Client: The target is a bacterial PEP-CTERM protein-sorting domain-containing protein.

Target sequence: MTRFGKAVLAGVAAIGLGMSSAQAALSVSGSVGGAPTGTIRFNFDDLPLGTAGGASTAVNSTDQIIVNITTNGQAVQGSATGVYAAPFLSGGNGTGFGLGGSNQADGVNATTYLTSGSTGSVAAAQVELVLPFSATYFGILWGSVDSYNTLFFYDGATLVGSVTGSDVTASPNGNQGVNGTLYVNIESTLGFNRVVARSSSFAFEFDNVALSAAPIPAPASLALLGLGLLGLGAVRRGRRARA

Starting nanobody: QVQLQESGGGLVQAGGSLRLSCAASERTDSINYMGWFRQGPGKEREFAAAISWREGIPYYADSVKGRFTISRDNDKNTVYLQMNSLKPDDTAVYYCAADEGFDLPLDDEFDEDFYWGQGTQVTVSS

Predicted complex (target, then binder):
């Protein structure tokens, strides 16, 4: 791979004016009880294990997310010490995504989930979710939240915003239990149709994605978790623009 | 390591058309996106168009949407950019790019992971 030197040329940020790169304000909150009602929900249990990816069909509609995975990402089950850990499930975090036996109350997550990294993680380790429609809400069971986990939100080729583990909790520490796994609700002022999960270090493990193109009810758990993080993750485009 | 070779550039009058091609080496198994960036005189390199390799989903910068069409031929490891209704502002060196990740288009620090062609000049005269 050759350079590009973006860091570079990107100096255009100069003024960032005019750029209206379509910048979204992203609101991030945690919830209890999983995704809000009225969302289209995906548990990835129909994906083959490994790097193949493919179409994953919602549990409550015929909509599909197309999952693409780089060579260091995977669809997996269980945990591998030093590589990835299944997102912790509790009644609050996992309720409603598995039909039948997939609706776990506590403890070990035995379902299929996605991971975008491995031991000694490589910058190219990514999972792409191509959404079936332009959404303004994205919910996700975010396992072992760490500051090096990032979600990037795109409208086609335009980056509209990003969310890091530090936007999710003030002290991300990679805890693999209830204290380090959150059901995270992300609302955007602009529509997005691609989401890329990337880790700059160890794995970013996630499951149980929820989507909506319409406003959703406020999550009851917001008040319980005390998460006050709002307005984070704005990114200028074009290069524009954060500058 | 992937090698990219562009062809099809040239001089054309405003309103005309050109078709660019970019052939990749036999190592495209790990490539998820291919596309085109361009750099006009005195300007920074900017995204023009890309296509997802497996799904064939095209993406376009606003400045070219409706006029440019990207396509690919998986059997030939080749991506094409059909450029219609060309304007003087389309004058640029057009670079083919291939990405093993999903970072389209890069306004920031991720494009250092791309493979790049050497570029082909497109000049649109008024």
């Amino acid at each position: 791979m050759t350079r590009f030197g973006k860091a570079v040329l990107a100096g255009v940020a100069a003024i960032g004016l005019g750029m209206s790169s379509a910048q979204a304000a992203l609101s991030v909150s945690g919830s209890v009880g999983g995704a809000p009602t009225g969302t289209i929900r995906f548990n990835f249990d129909d994906l083959p294990l490994g790097t193949a990816g493919g179409a994953s069909t919602a549990v409550n509609s015929t909509d599909q997310i197309i999952v693409n995975i780089t060579t260091n990402g995977q669809a997996v089950q269980g945990s591998a010490t030093g590589v990835y850990a299944a997102p912790f499930l509790s009644g609050g975090n996992g309720t409603g995504f598995g039909l039948g036996g997939s609706n776990q109350a506590d403890g070990v997550n035995a379902t299929t989930y996605l991971t975008s990294g491995s031991t000694g993680s490589v910058a190219a380790a990514q999972v792409e979710l191509v959404l079936p429609f332009s959404a303004t809400y994205f919910g996700i069971l975010w396992g072992s939240v760490d500051s090096y986990n990032t979600l990037f939100f795109y409208d086609g080729a335009t980056l509209v915003g990003s969310v890091t583990g530090s936007d999710v909790t003030a002290s991300p520490n990679g805890n693999q239990g209830v204290n380090g796994t959150l059901y995270v609700n992300i609302e955007s002022t602009l529509g997005f149709n691609r989401v890329v999960a990337r880790s700059s270090s160890f794995a970013f493990e996630f499951d149980n994605v929820a989507l909506s193109a319409a406003p959703i009810p406020a999550p009851a758990s917001l008040a319980l978790l005390g998460l006050g993080l709002l307005g984070l993750g704005a990114v200028r485009r074009g290069r524009r623009a954060r500058a | 390591q992937v090698q990219l070779q562009e062809s099809g550039g040239g001089l054309v009058q405003a309103g005309g058309s050109l078709r660019l091609s970019c052939a990749a080496s036999e190592r495209t198994d790990s490539i998820n996106y291919m596309g085109w960036f361009r750099q006009g005189p005195g300007k920074e390199r900017e995204f023009a168009a890309a296509i997802s390799w497996r799904e064939g989903i095209p993406y376009y910068a606003d400045s070219v949407k409706g006029r440019f069409t990207i396509s690919r031929d998986n059997d030939k490891n080749t991506v094409y950019l059909q450029m219609n209704s060309l304007k003087p502002d389309d004058t640029a060196v057009y670079y083919c790019a291939a990405d093993e990740g999903f970072d389209l288009p890069l306004d920031d620090e991720f494009d250092e992971d791309f493979y790049w062609g050497q570029g082909t000049q497109v000049t649109v005269s008024s």

Consultant: All the structures and binding effects here are computed predictions rather than measurements.

Client: Numbering each chain sequentially, what does N32Q do? The binder's Asn32, in CDR1, only grazes target Thr70.

Consultant: The variant ranks about level with the start, so Asn32 stays. Glutamine brushes target Asn68, Ile69 and Thr70, probably too lightly to matter.

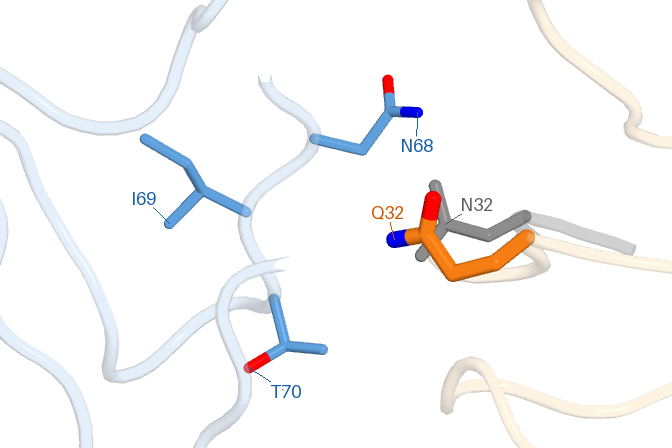
N32Q beside target Asn68, Ile69 and Thr70, with the old side chain gray, the new one orange and target residues blue. Throughout, dashed lines are the polar contacts of just the one model drawn; the discussion ignores those that don't recur across predictions.

Client: And F102Q in CDR3? Phe102 lies against target Asn68, Ile69, Thr70, Gln126, Val127, Glu128 and Val196, and makes backbone hydrogen bonds to Gln126 and Arg194.

Consultant: It ranks far lower. No reliable binding pose emerges, which suggests that polar glutamine cannot replace the ring's broad packing across these strands.

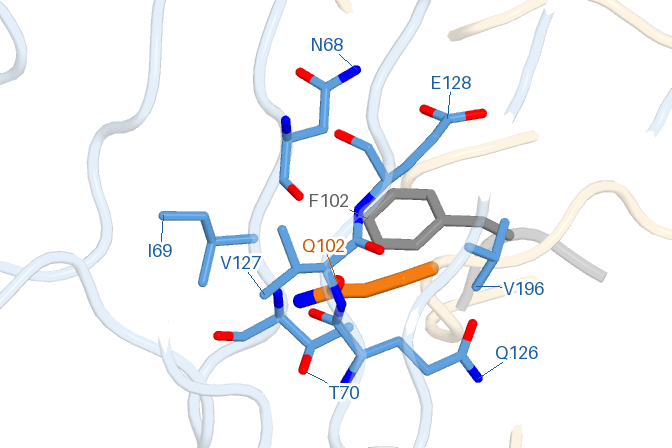
F102Q laid onto the earlier pose, with target residues including Asn68, Gln126 and Val196.

Client: What about L104D? The binder's Leu104 makes a backbone hydrogen bond to target Arg194.

Consultant: This ranks far lower than the start, and the nanobody cannot be placed with confidence. A backbone bond does not require leucine, so that contact alone leaves the drop unexplained.

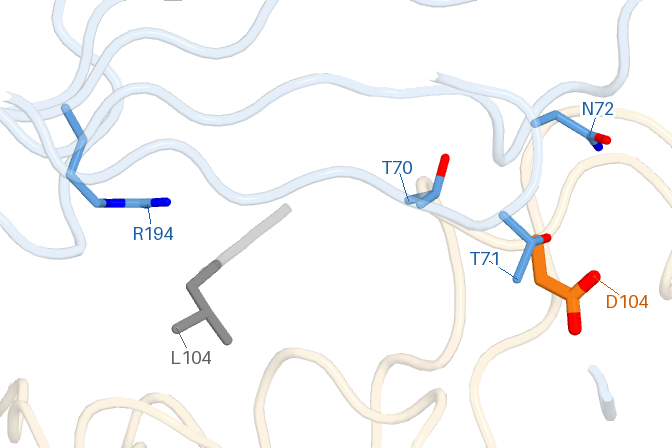
L104D laid onto the earlier pose, near target Thr70, Thr71, Asn72 and Arg194.

Client: In CDR2, Ile57 just reaches target Val130. How does I57R fare?

Consultant: It ranks higher and becomes the current lead. Arginine rests against Val130 and forms a salt bridge with target Glu128. Its long stem and positive tip likely suit this pairing of a hydrophobic residue and an acid.

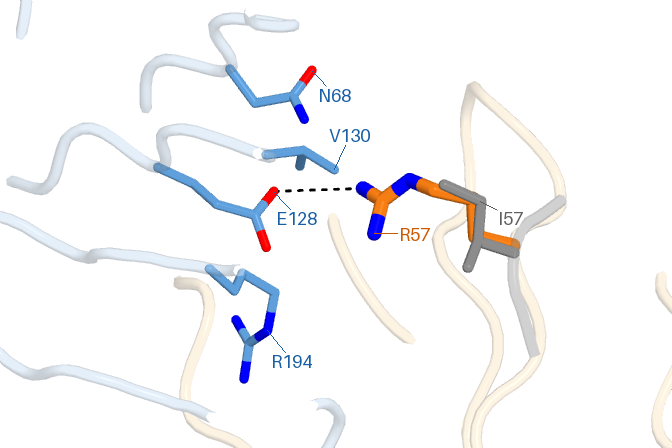
I57R with target Asn68, Glu128, Val130 and Arg194.

Client: What happens with G101E? Gly101, in CDR3, has only faint contact with target Thr70 and Gln126.

Consultant: The variant ranks far lower than the current lead. Glutamate meets Gln126 and forms a salt bridge with target Arg198, but the pose shifts and the binder's Asp113 loses its own bridge to Arg198. The loop may need glycine's small size or flexibility.

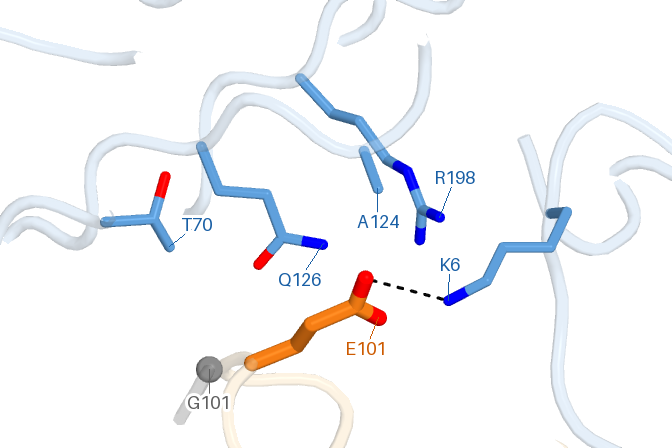
G101E with target residues including Thr70, Gln126 and Arg198.

Client: And R57L, replacing the arginine that pairs with target Glu128 and leans on Val130?

Consultant: That ranks far lower, so Arg57 stays. Leucine only skims Val130 and cannot form the salt bridge, and the binder's Asp113 also loses its bridge. With both isoleucine and leucine behind arginine, charge and reach appear to matter here.

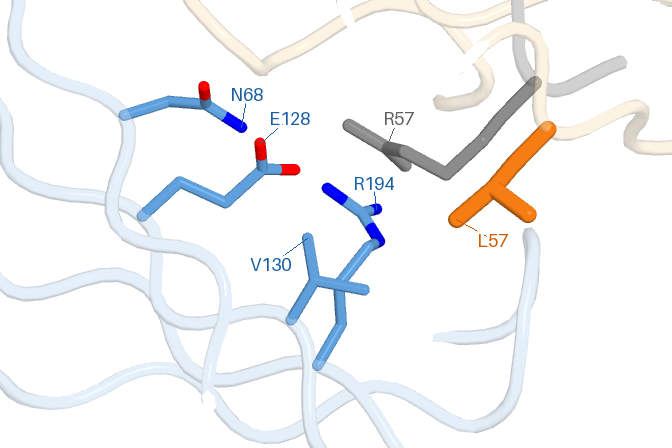
R57L with target Asn68, Glu128, Val130 and Arg194.

Client: Phe110, in CDR3, sits against target Phe152. What does F110Y do?

Consultant: The ranking hardly moves, and Phe110 is kept. Tyrosine holds no consistent contact with the target, suggesting that this aromatic pairing contributes little.

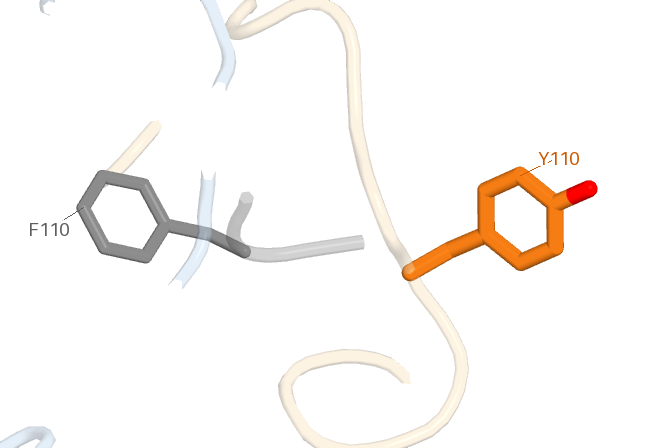
F110Y, with the old binder laid onto the new pose.

Client: How about F110L, at that same contact with target Phe152?

Consultant: It ranks about the same, leaving the current lead in place. Leucine finds no lasting contact, while the binder's Asp103 gains a hydrogen bond to target Tyr154. The ring seems dispensable.

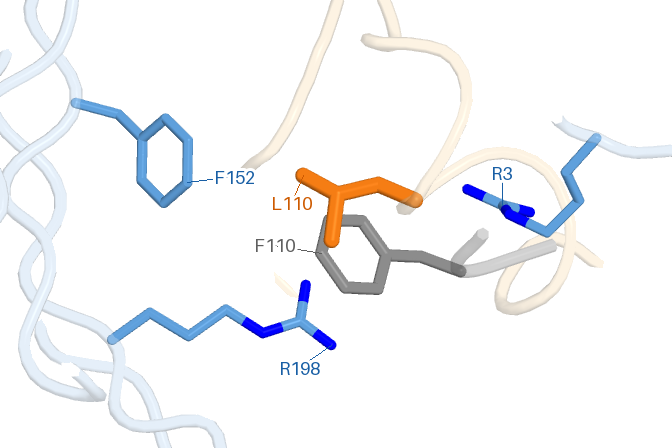
F110L with target Arg3, Phe152 and Arg198.

Client: What of F102L? The binder's Phe102 spans the target patch from Asn68 across Glu128 to Val196.

Consultant: The result ranks far lower. Leucine keeps the backbone bonds and most of the packing, but loses Val196 as the pose shifts. Hydrophobicity alone seems insufficient: the patch probably needs the breadth of a flat ring.

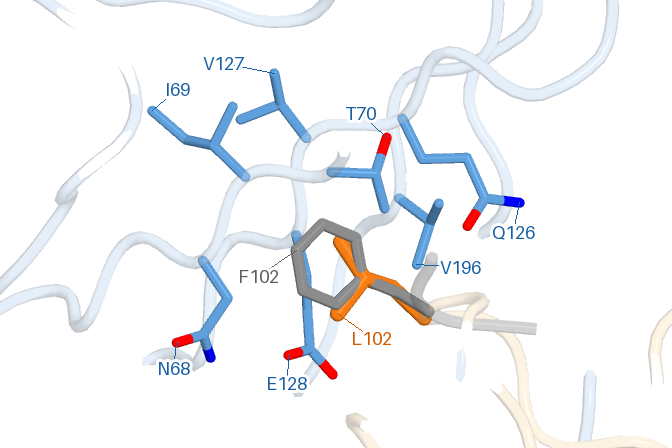
F102L amid target residues including Asn68, Glu128 and Val196.

Client: E100R reverses a charge in CDR3, where Glu100 lightly touches target Thr70. What follows?

Consultant: There is no real change in rank, and Glu100 remains. Arginine also just grazes Thr70. The binder's Asp113 loses its bridge to target Arg198 here too, so that loss alone probably does not explain the earlier drops.

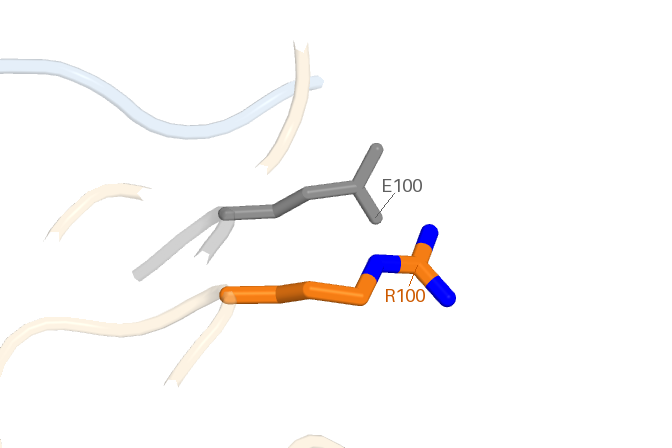
E100R, with no target residue close enough to draw.

Client: And D103H? The binder's Asp103 forms a salt bridge with target Arg198.

Consultant: This variant ranks higher and takes over as the current lead. Histidine hydrogen-bonds to target Gln126 and Tyr154 and nestles against Phe152, Val196 and Arg198. A ring with polar nitrogens likely fits this partly aromatic, partly polar surface better than a single charge pair does.

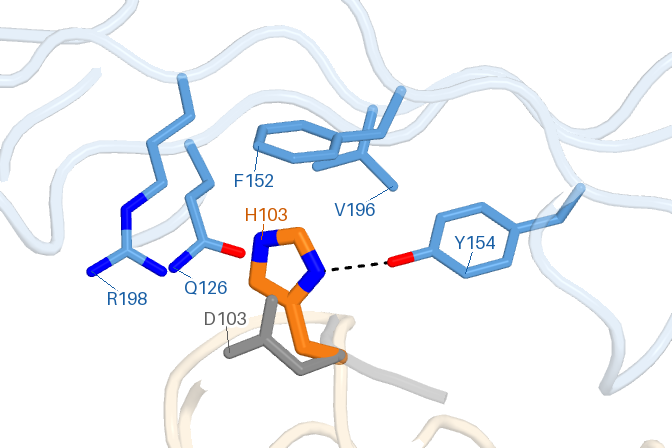
D103H with target Gln126, Phe152, Tyr154, Val196 and Arg198.

Client: Further along CDR3, Leu106 scarcely meets target Ala157. What about L106I?

Consultant: It ranks alongside the current lead and is not carried forward. Isoleucine settles against target Ala157, Thr158 and Leu159, but the added contact brings no evident benefit.

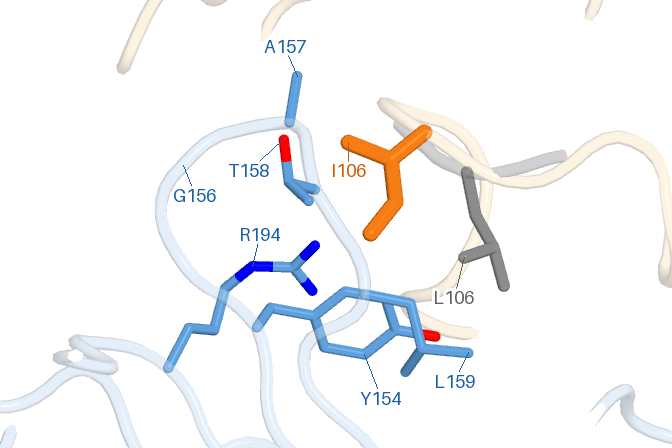
L106I with target residues including Ala157, Thr158 and Leu159.

Client: The binder's Pro105 rests on target Ala157. How does P105S turn out?

Consultant: It ranks higher, so Ser105 joins the current lead. Serine has no stable target contact itself. In the shifted pose, though, the binder's His103 packs against target Tyr154, its Glu109 gains a backbone hydrogen bond to target Arg198, and its Arg57 is no longer close to the like charge of target Arg194. Removing a rigid proline may let the loop settle more favorably.

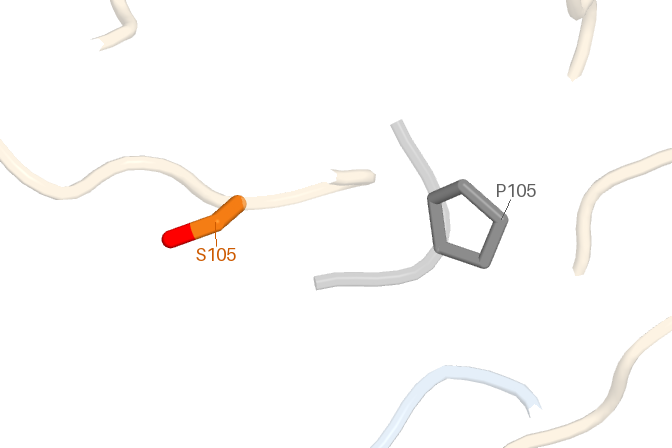
P105S, with the old binder laid onto the new pose.

Client: What does E100S do, given the binder's Glu100 still only brushes target Thr70?

Consultant: The rank is essentially unchanged, so Glu100 stays. Serine touches Thr70 just as lightly, and the binder's Glu109 loses its backbone bond. Position 100 appears indifferent to charge.

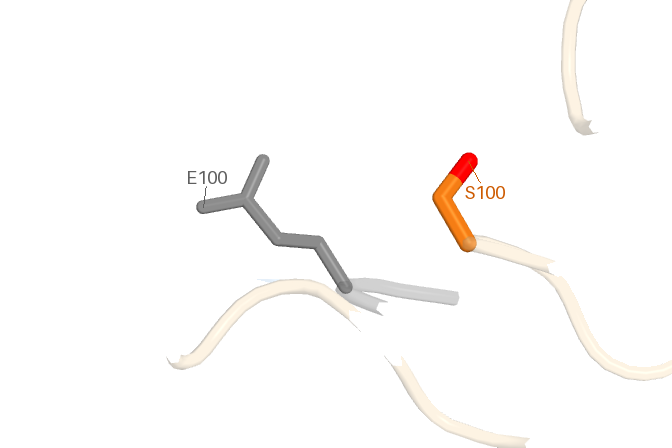
E100S, with no target residue near enough to show.

Client: In CDR1, Tyr33 hydrogen-bonds to target Glu128 and lies against it. And Y33R?

Consultant: That mutation ranks far lower. Arg33 forms a salt bridge with Glu128 but sits near the positive target Arg194. The binder's Arg57 loses both Glu128 and Val130, and its Tyr59 loses target Gly156. Repulsion and competition for the same acid are plausible causes.

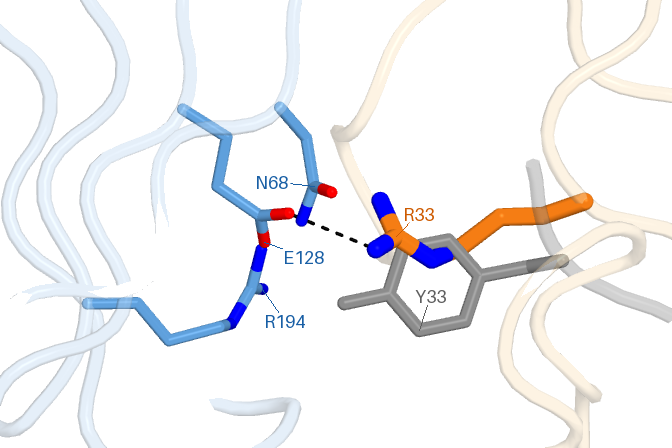
Y33R with target Asn68, Glu128 and Arg194.

Client: What about F102D, putting an acid where the binder's ring covers target Val127, Glu128, Val196 and their neighbors?

Consultant: It ranks far lower, with no dependable pose. Aspartate probably gives up the ring's packing while bringing a negative charge near Glu128.

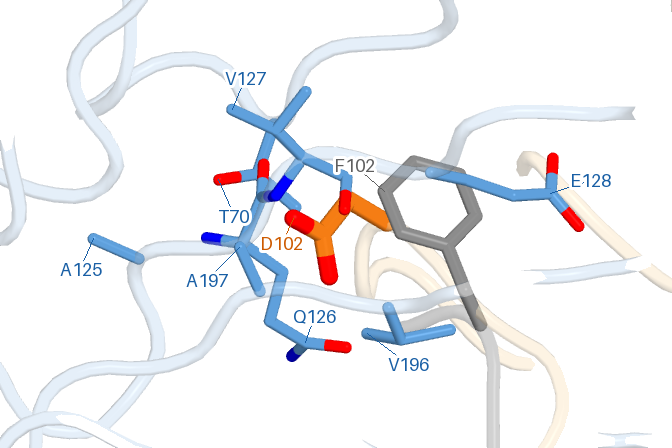
F102D laid onto the earlier pose, with target residues including Val127, Glu128 and Val196.

Client: Which design comes out best overall?

Consultant: The one carrying I57R, D103H and P105S. It ranks far higher than the start, and its interface is predicted with confidence.

Final sequence: QVQLQESGGGLVQAGGSLRLSCAASERTDSINYMGWFRQGPGKEREFAAAISWREGRPYYADSVKGRFTISRDNDKNTVYLQMNSLKPDDTAVYYCAADEGFHLSLDDEFDEDFYWGQGTQVTVSS

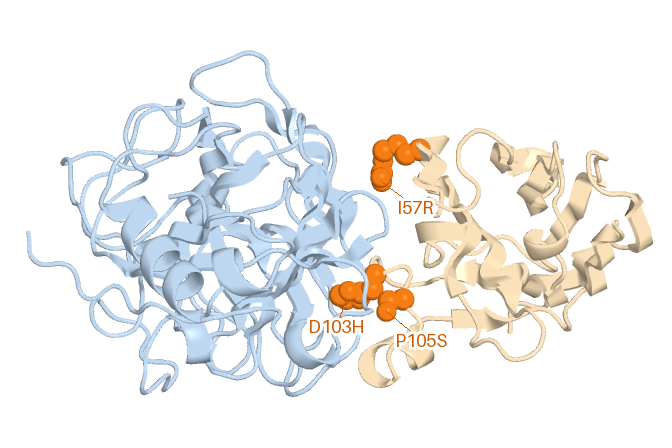
The whole final complex, with the target pale blue, the binder pale orange and the side chains of I57R, D103H and P105S as orange spheres.

Client: So what does this target want from a binder?

Consultant: The predictions favor two CDR3 rings on the target's strands: Phe102 for broad packing, and His103 for combined packing and hydrogen bonding around target Tyr154 and Arg198. They favor the binder's neutral Tyr33 and long, positive Arg57 at target Glu128. Within CDR3, they prefer keeping Gly101 and Leu104, and serine over proline at 105, while binder positions 32, 100, 106 and 110 tolerate the mutations tried.

They disfavor smaller or polar replacements for Phe102, acids at 101 or 104, a purely hydrophobic residue at 57, and a second arginine at 33. A new salt bridge seems a poor bargain when it displaces existing contacts.